The target was a putative enzyme related to lactoylglutathione lyase, from Nocardia.

Target sequence: MINVRYIVDDVDVAVRFYTERLGFAVVMHAPADFAMLDREGLRLLLNRPGAGGAGRSDDRGRPPEPGGWNRFQLAVPDVDEALAELDRAGVPVRTGVVGGGGGRQAVIEDPAGNPIELFEPKTNE

Starting nanobody, numbered sequentially along the chain: QLQLVESGGGLVQAGGSMRLSCAASRNIEWSYMGWHRQAPGKQRELVAKIFGSSTYYADSVKGRFTISRDNTKNTVYLQMNSLKVEDTAVYYCAASTGSGSYSYWGQGTQVTVSS

Every structure and binding effect described here was predicted by computation, not measured.

The first step, Ser31Glu + Gly98Ser, greatly reduced predicted binding. The binder's Ser31, in CDR1, had made no steady contact, while Gly98, in CDR3, had grazed the target's Pro111, Ala112 and Gly113. The variant could not be placed reliably, so the cause remained unclear. It was dropped, and each later step likewise started from, and was compared with, the best design so far.

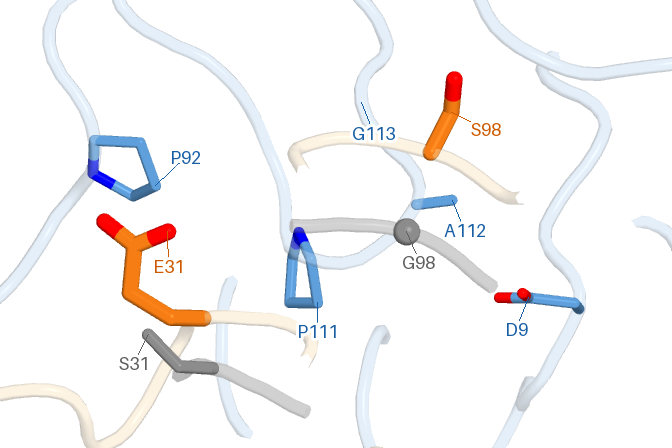
Ser31Glu + Gly98Ser with target Asp9, Pro92 and Pro111 to Gly113, showing old side chains in gray, new ones in orange and target residues in blue. Dashes in these pictures mark polar contacts in a single prediction; only those that persist from model to model count as bonds in the text.

With Phe51Trp, in CDR2, the modelled interface deteriorated. Phenylalanine had rested against the target's Asp10, Val13 and Pro111. Tryptophan gave no dependable pose, perhaps because its double ring fitted that patch poorly.

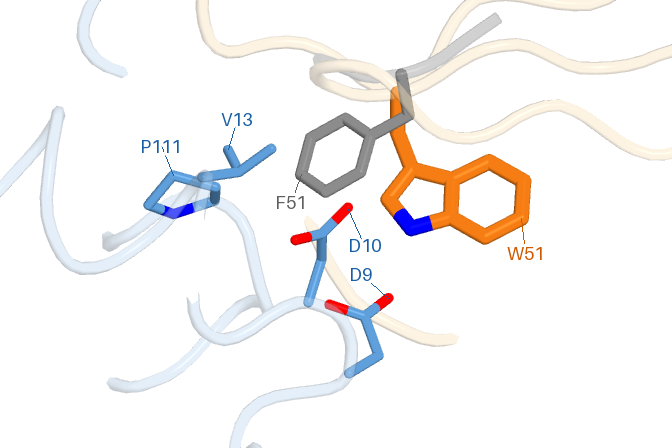
Phe51Trp beside target Asp9, Asp10, Val13 and Pro111.

With Phe51Ile, predicted binding improved, and the mutation was kept. Isoleucine stayed against the target's Val13 and Pro111 but left Asp10, while the binder's Trp30 gained contact with target Gly90. A compact, branched side chain probably covered the nonpolar patch without crowding the charged aspartate.

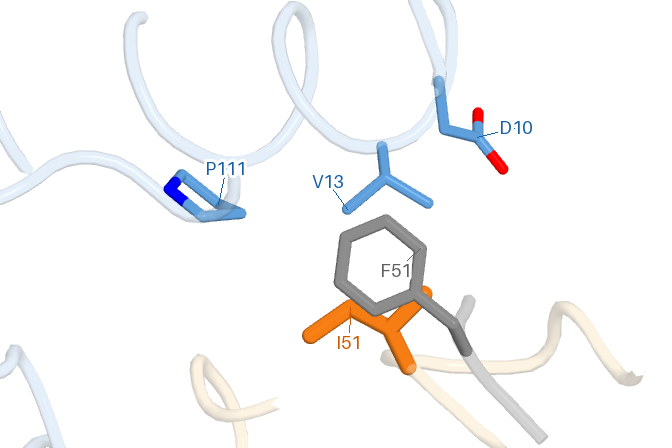
Phe51Ile beside target Asp10, Val13 and Pro111.

Glu29Trp + Trp30Ile + Ser99Asn reduced predicted binding. In CDR1, Glu29 had formed a salt bridge with target Arg16, and Trp30 had lain against the target's Arg16, Phe17, Arg21, Gly90, Val91 and Pro111. Ser99, in CDR3, had only skimmed the surface. The CDR1 mutations were the likelier causes, but no trustworthy pose emerged to support that.

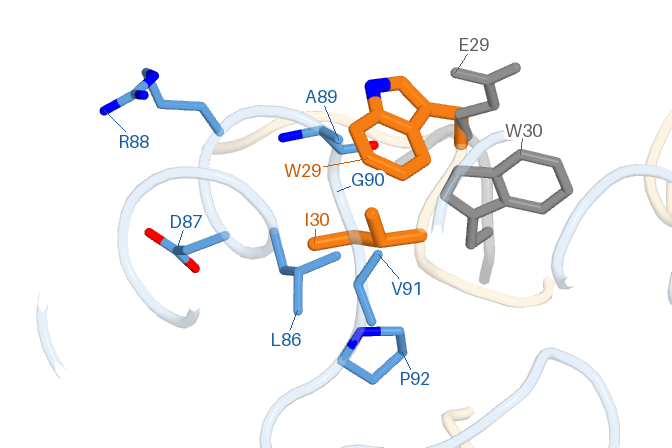
Glu29Trp + Trp30Ile, overlaid on the earlier pose, with target Leu86 to Pro92.

The modelled interface deteriorated sharply with Arg26Glu. This CDR1 arginine had made a salt bridge with Asp87, in a target helix. Glutamate would turn that attraction into repulsion, which plausibly explained why the variant found no convincing position.

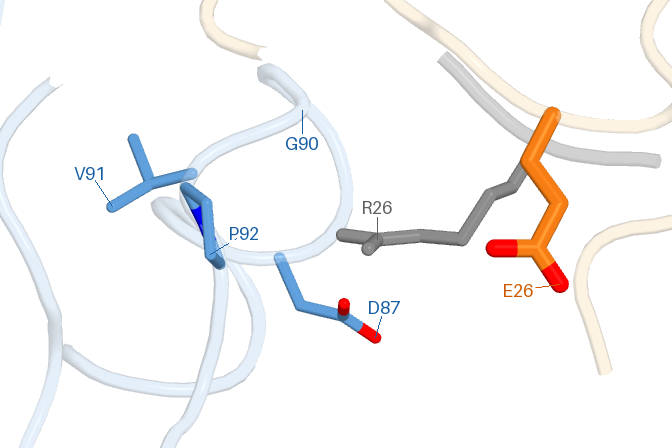
Arg26Glu with target Asp87 and Gly90 to Pro92.

Next came Asn27Asp + Tyr32Phe + Ser99Thr, and predicted binding was greatly reduced. In CDR1, Asn27 had hydrogen-bonded to the backbone of target Arg88 and Ala89, and Tyr32 to target Asp9. Aspartate lacks asparagine's donor group and phenylalanine lacks tyrosine's hydroxyl, so either could have mattered more than the change at the lightly engaged Ser99. The pose was too uncertain to tell.

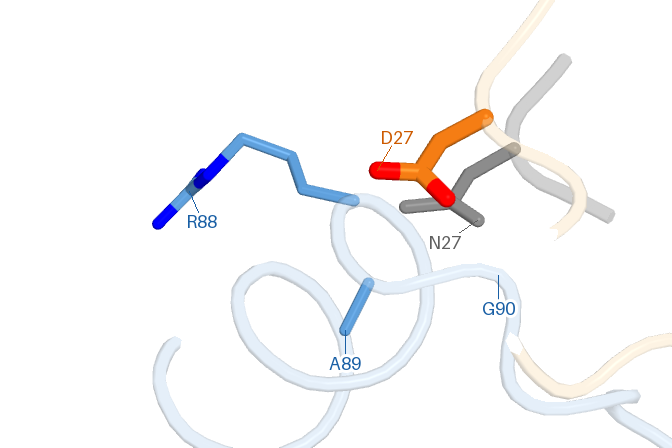
Asn27Asp beside target Arg88, Ala89 and Gly90.

Ile51Tyr strongly reduced predicted binding. Isoleucine's fit against target Val13 and Pro111 gave way to an unreliable pose. All three aromatic residues tried here had now fared worse than isoleucine, suggesting that the patch disfavored rings. Size alone was no explanation, since tryptophan is larger than tyrosine and had caused a milder setback, though against an earlier design.

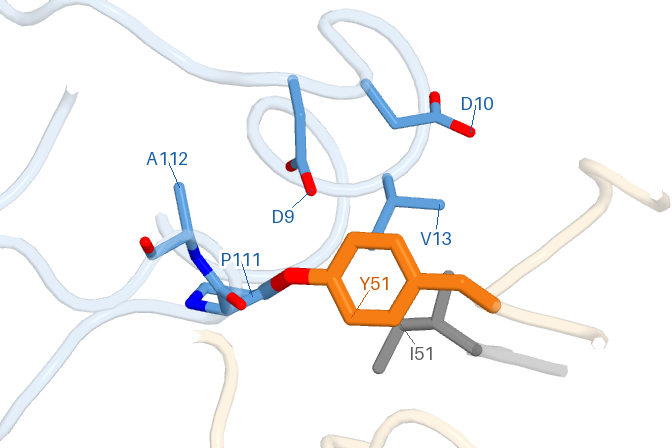
Ile51Tyr with target Asp9, Asp10, Val13, Pro111 and Ala112.

Ser31Trp improved the modelled interface and was carried forward. Serine had only brushed the target's Gly90 and Pro92, whereas tryptophan settled against Pro92. Aromatic faces pair well with proline rings, and this new nonpolar contact was the likely source of the gain.

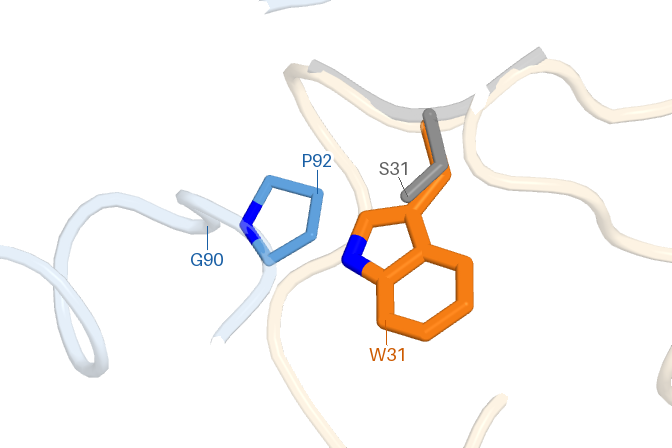
Ser31Trp beside target Gly90 and Pro92.

After Asn27Asp + Gly52Lys + Thr97Asn, the modelled interface deteriorated severely. The binder's Asn27 had bonded to the backbone of target Arg88. Thr97, in CDR3, had touched target Pro92 and hydrogen-bonded to Glu109 and, backbone to backbone, Gly113. Gly52, in CDR2, had sat near target Arg16, which might repel a lysine. Without a credible pose, all three remained suspects.

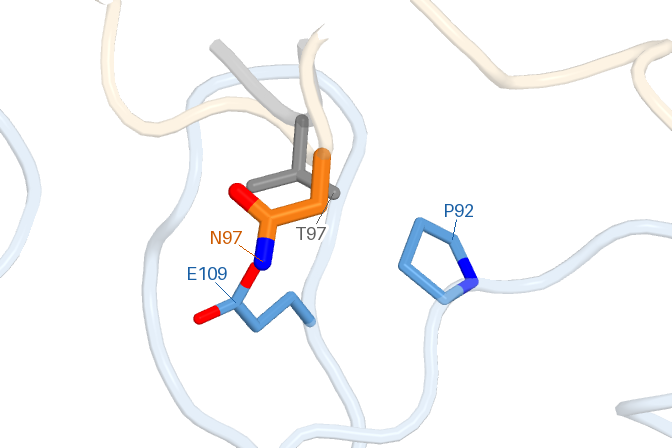
Thr97Asn, overlaid on the earlier pose, with target Pro92 and Glu109.

Predicted binding was much reduced by Tyr32Phe + Ile51Phe + Gly98Ser. These removed the hydroxyl that had bonded to target Asp9, restored a ring beside target Val13 and Pro111, and added a side chain close to target Ala112. The variant had no clear placement, and only position 51 had been compared in isolation.

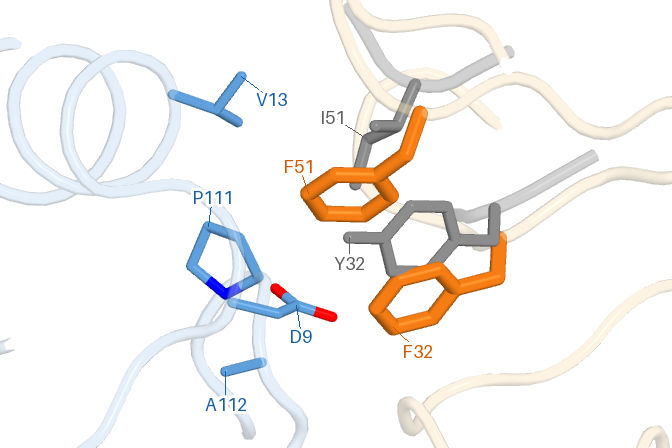
Tyr32Phe + Ile51Phe with target Asp9, Val13, Pro111 and Ala112.

Ser101Thr + Ser103Gln, both in CDR3, improved predicted binding and became part of the best design so far. Neither serine had held a steady contact. Thr101 now just reached target Glu109, and Gln103 still had no partner. Elsewhere, the binder's Ser99 gained a hydrogen bond to Glu109, while Ile51 lost contact with target Val13. The benefit may have been indirect, through the shape of the loop.

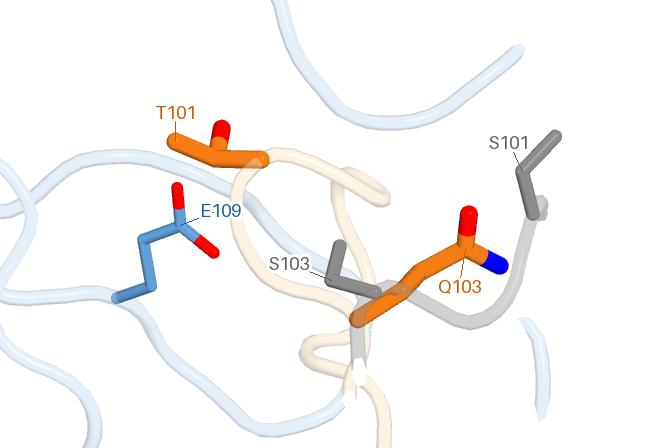
Ser101Thr + Ser103Gln with target Glu109, the old binder overlaid on the new pose.

Trp30Ile caused a large deterioration of the modelled interface. Tryptophan had spanned the target's helical Val13, Arg16, Phe17 and Arg21 and its loop residues Gly90, Val91 and Pro111, with a backbone hydrogen bond to Gly90. Isoleucine, though hydrophobic, was probably too small to bridge them, and no reliable pose remained.

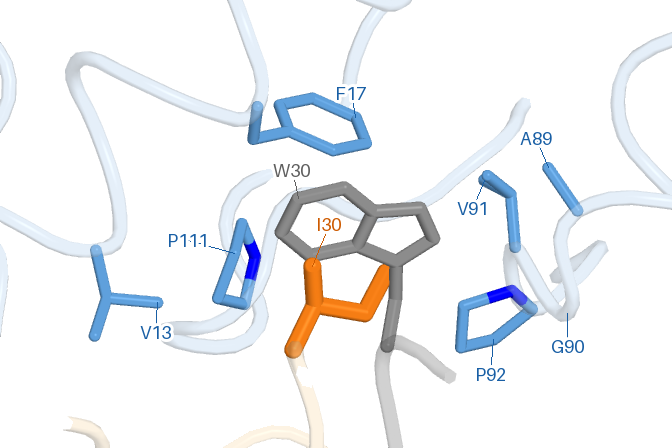
Trp30Ile with target Val13, Phe17, Ala89 to Pro92 and Pro111.

With Glu29Gln, predicted binding was sharply reduced. Glutamate had formed salt bridges with target Arg16 and Arg21, despite the nearby negative charge of target Glu20. Glutamine has a similar shape but is neutral, and it left the pose uncertain, pointing to charge as the useful feature.

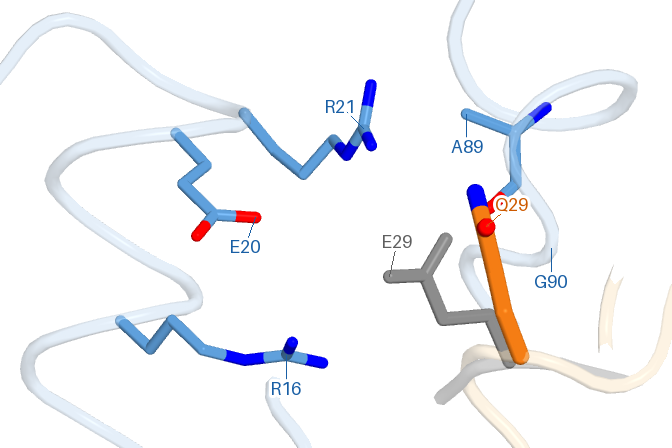
Glu29Gln, overlaid on the earlier pose, with target Arg16, Glu20 and Arg21.

Glu29Val + Ile51Phe + Thr101Asn greatly reduced predicted binding. Valine could not keep the salt bridges to the target's arginines, phenylalanine brought back a disfavored ring, and asparagine replaced a residue with only marginal contact. The model could not place this variant securely, and each mutation's share was unknown.

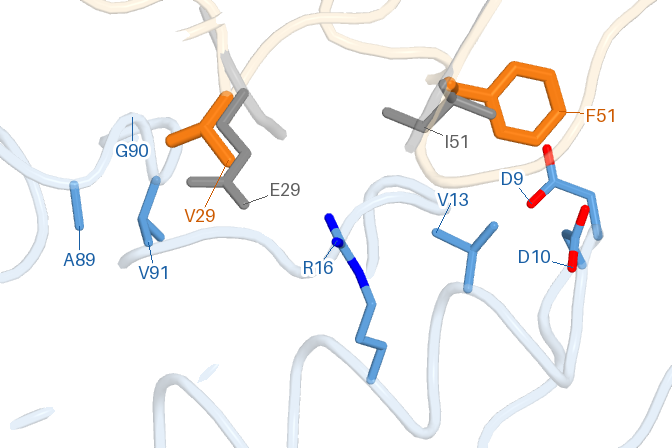
Glu29Val + Ile51Phe, overlaid on the earlier pose, with target residues including Asp10, Val13, Arg16 and Gly90.

The modelled interface deteriorated greatly with Ile51Phe + Thr101Ser. Phenylalanine touched target Val13 as well as Pro111, but Ser101 lost the light contact with target Glu109. Two hydrogen bonds also disappeared, from the binder's Ser54 to target Asp10 and from its Ser99 to Glu109. The extra packing apparently did not repay these polar losses.

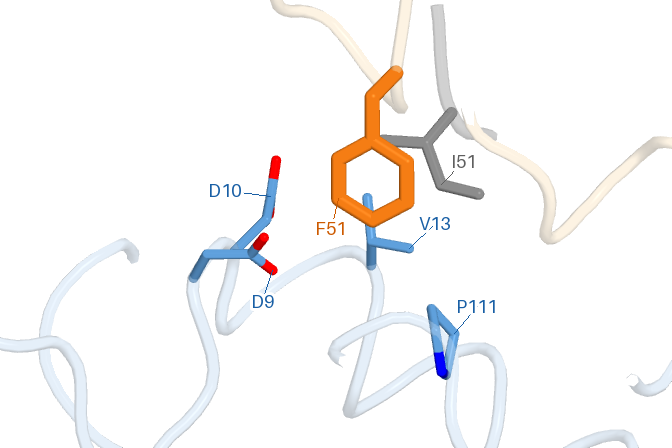
Ile51Phe beside target Asp9, Asp10, Val13 and Pro111.

The modelled interface improved with Tyr32Trp + Ser53Gly + Gly100Arg, and all three were retained. Position 32 traded its hydrogen bond with target Asp9 for one with the backbone of target Pro111, presumably through the indole NH. Gly53, in CDR2, now grazed target Arg16, while Arg100, in CDR3, had no steady partner. The binder's Ser99 added a backbone hydrogen bond to target Glu109. No single mutation could be credited.

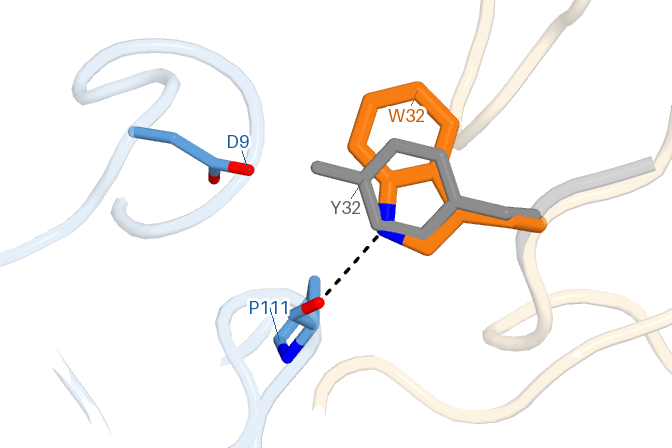
Tyr32Trp beside target Asp9 and Pro111.

Ser54Ile + Gly98Ser reduced predicted binding. In CDR2, position 54 exchanged a hydrogen bond to target Asp10 for nonpolar contact with Val13, while Ser98 made only glancing contacts. The binder's Ser99 gave up both bonds to target Glu109 for one to Asp9, and Asn27 lost its packing against target Ala89. The new contacts seemed a poor trade.

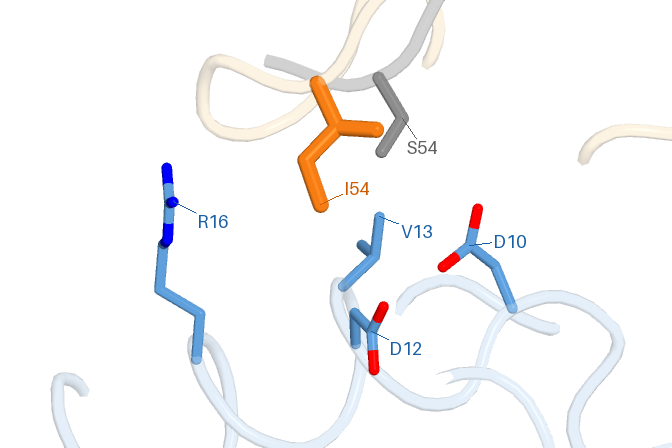
Ser54Ile with target Asp10, Asp12, Val13 and Arg16.

After Ser54Thr + Thr97Ser + Gly98Ser, predicted binding was reduced. Thr54 left target Asp10 to touch Val13 and hydrogen-bond to Arg16. Ser97 kept contact with target Pro92 and bonded to Glu109. Again Ser99 switched from Glu109 to Asp9, and Asn27 lost Ala89. Gly98Ser might have shifted CDR3 in both steps, but both also changed Ser54.

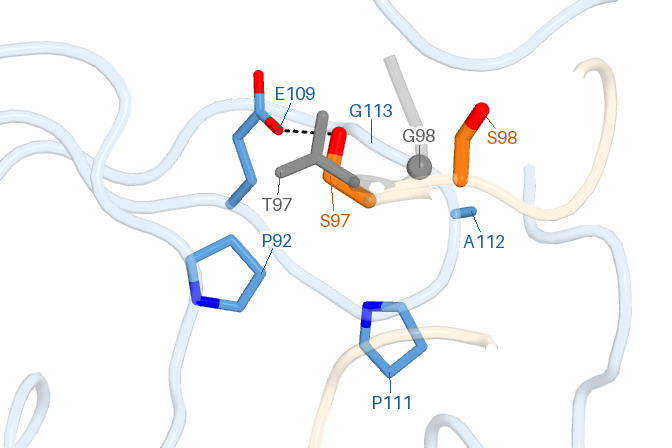
Thr97Ser + Gly98Ser with target Pro92, Glu109 and Pro111 to Gly113.

The best design overall carried Ser31Trp + Tyr32Trp + Phe51Ile + Ser53Gly + Gly100Arg + Ser101Thr + Ser103Gln. Its predicted binding was greatly improved over the start, and its interface was modelled with moderate confidence.

Final sequence: QLQLVESGGGLVQAGGSMRLSCAASRNIEWWWMGWHRQAPGKQRELVAKIIGGSTYYADSVKGRFTISRDNTKNTVYLQMNSLKVEDTAVYYCAASTGSRTYQYWGQGTQVTVSS

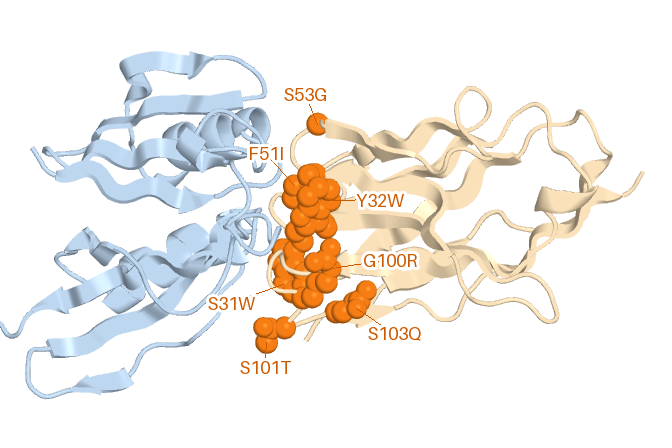
The final complex, with the target in pale blue, the binder in pale orange and side chains that differ from the start as orange spheres.

The predictions favored a binder anchored by CDR1: a positive Arg26 facing target Asp87, a broad Trp30 bridging helix and loops, and Trp31 against target Pro92. They also favored a negative Glu29, although its salt bridges were absent from the final model. In CDR2, they preferred compact, aliphatic Ile51 on target Val13 and Pro111.

Less certainly, because the mutations came in groups, they favored hydrogen-bond donors: Asn27 and Trp32 toward the target backbone, Ser54 toward target Asp10 and Ser99 toward target Glu109. They argued against reversing the charge at binder position 26, neutralizing 29, shrinking 30 or placing an aromatic ring at 51. Gly98 also looked best left alone, since predicted binding was reduced in every step containing Gly98Ser, though that mutation was never tried by itself.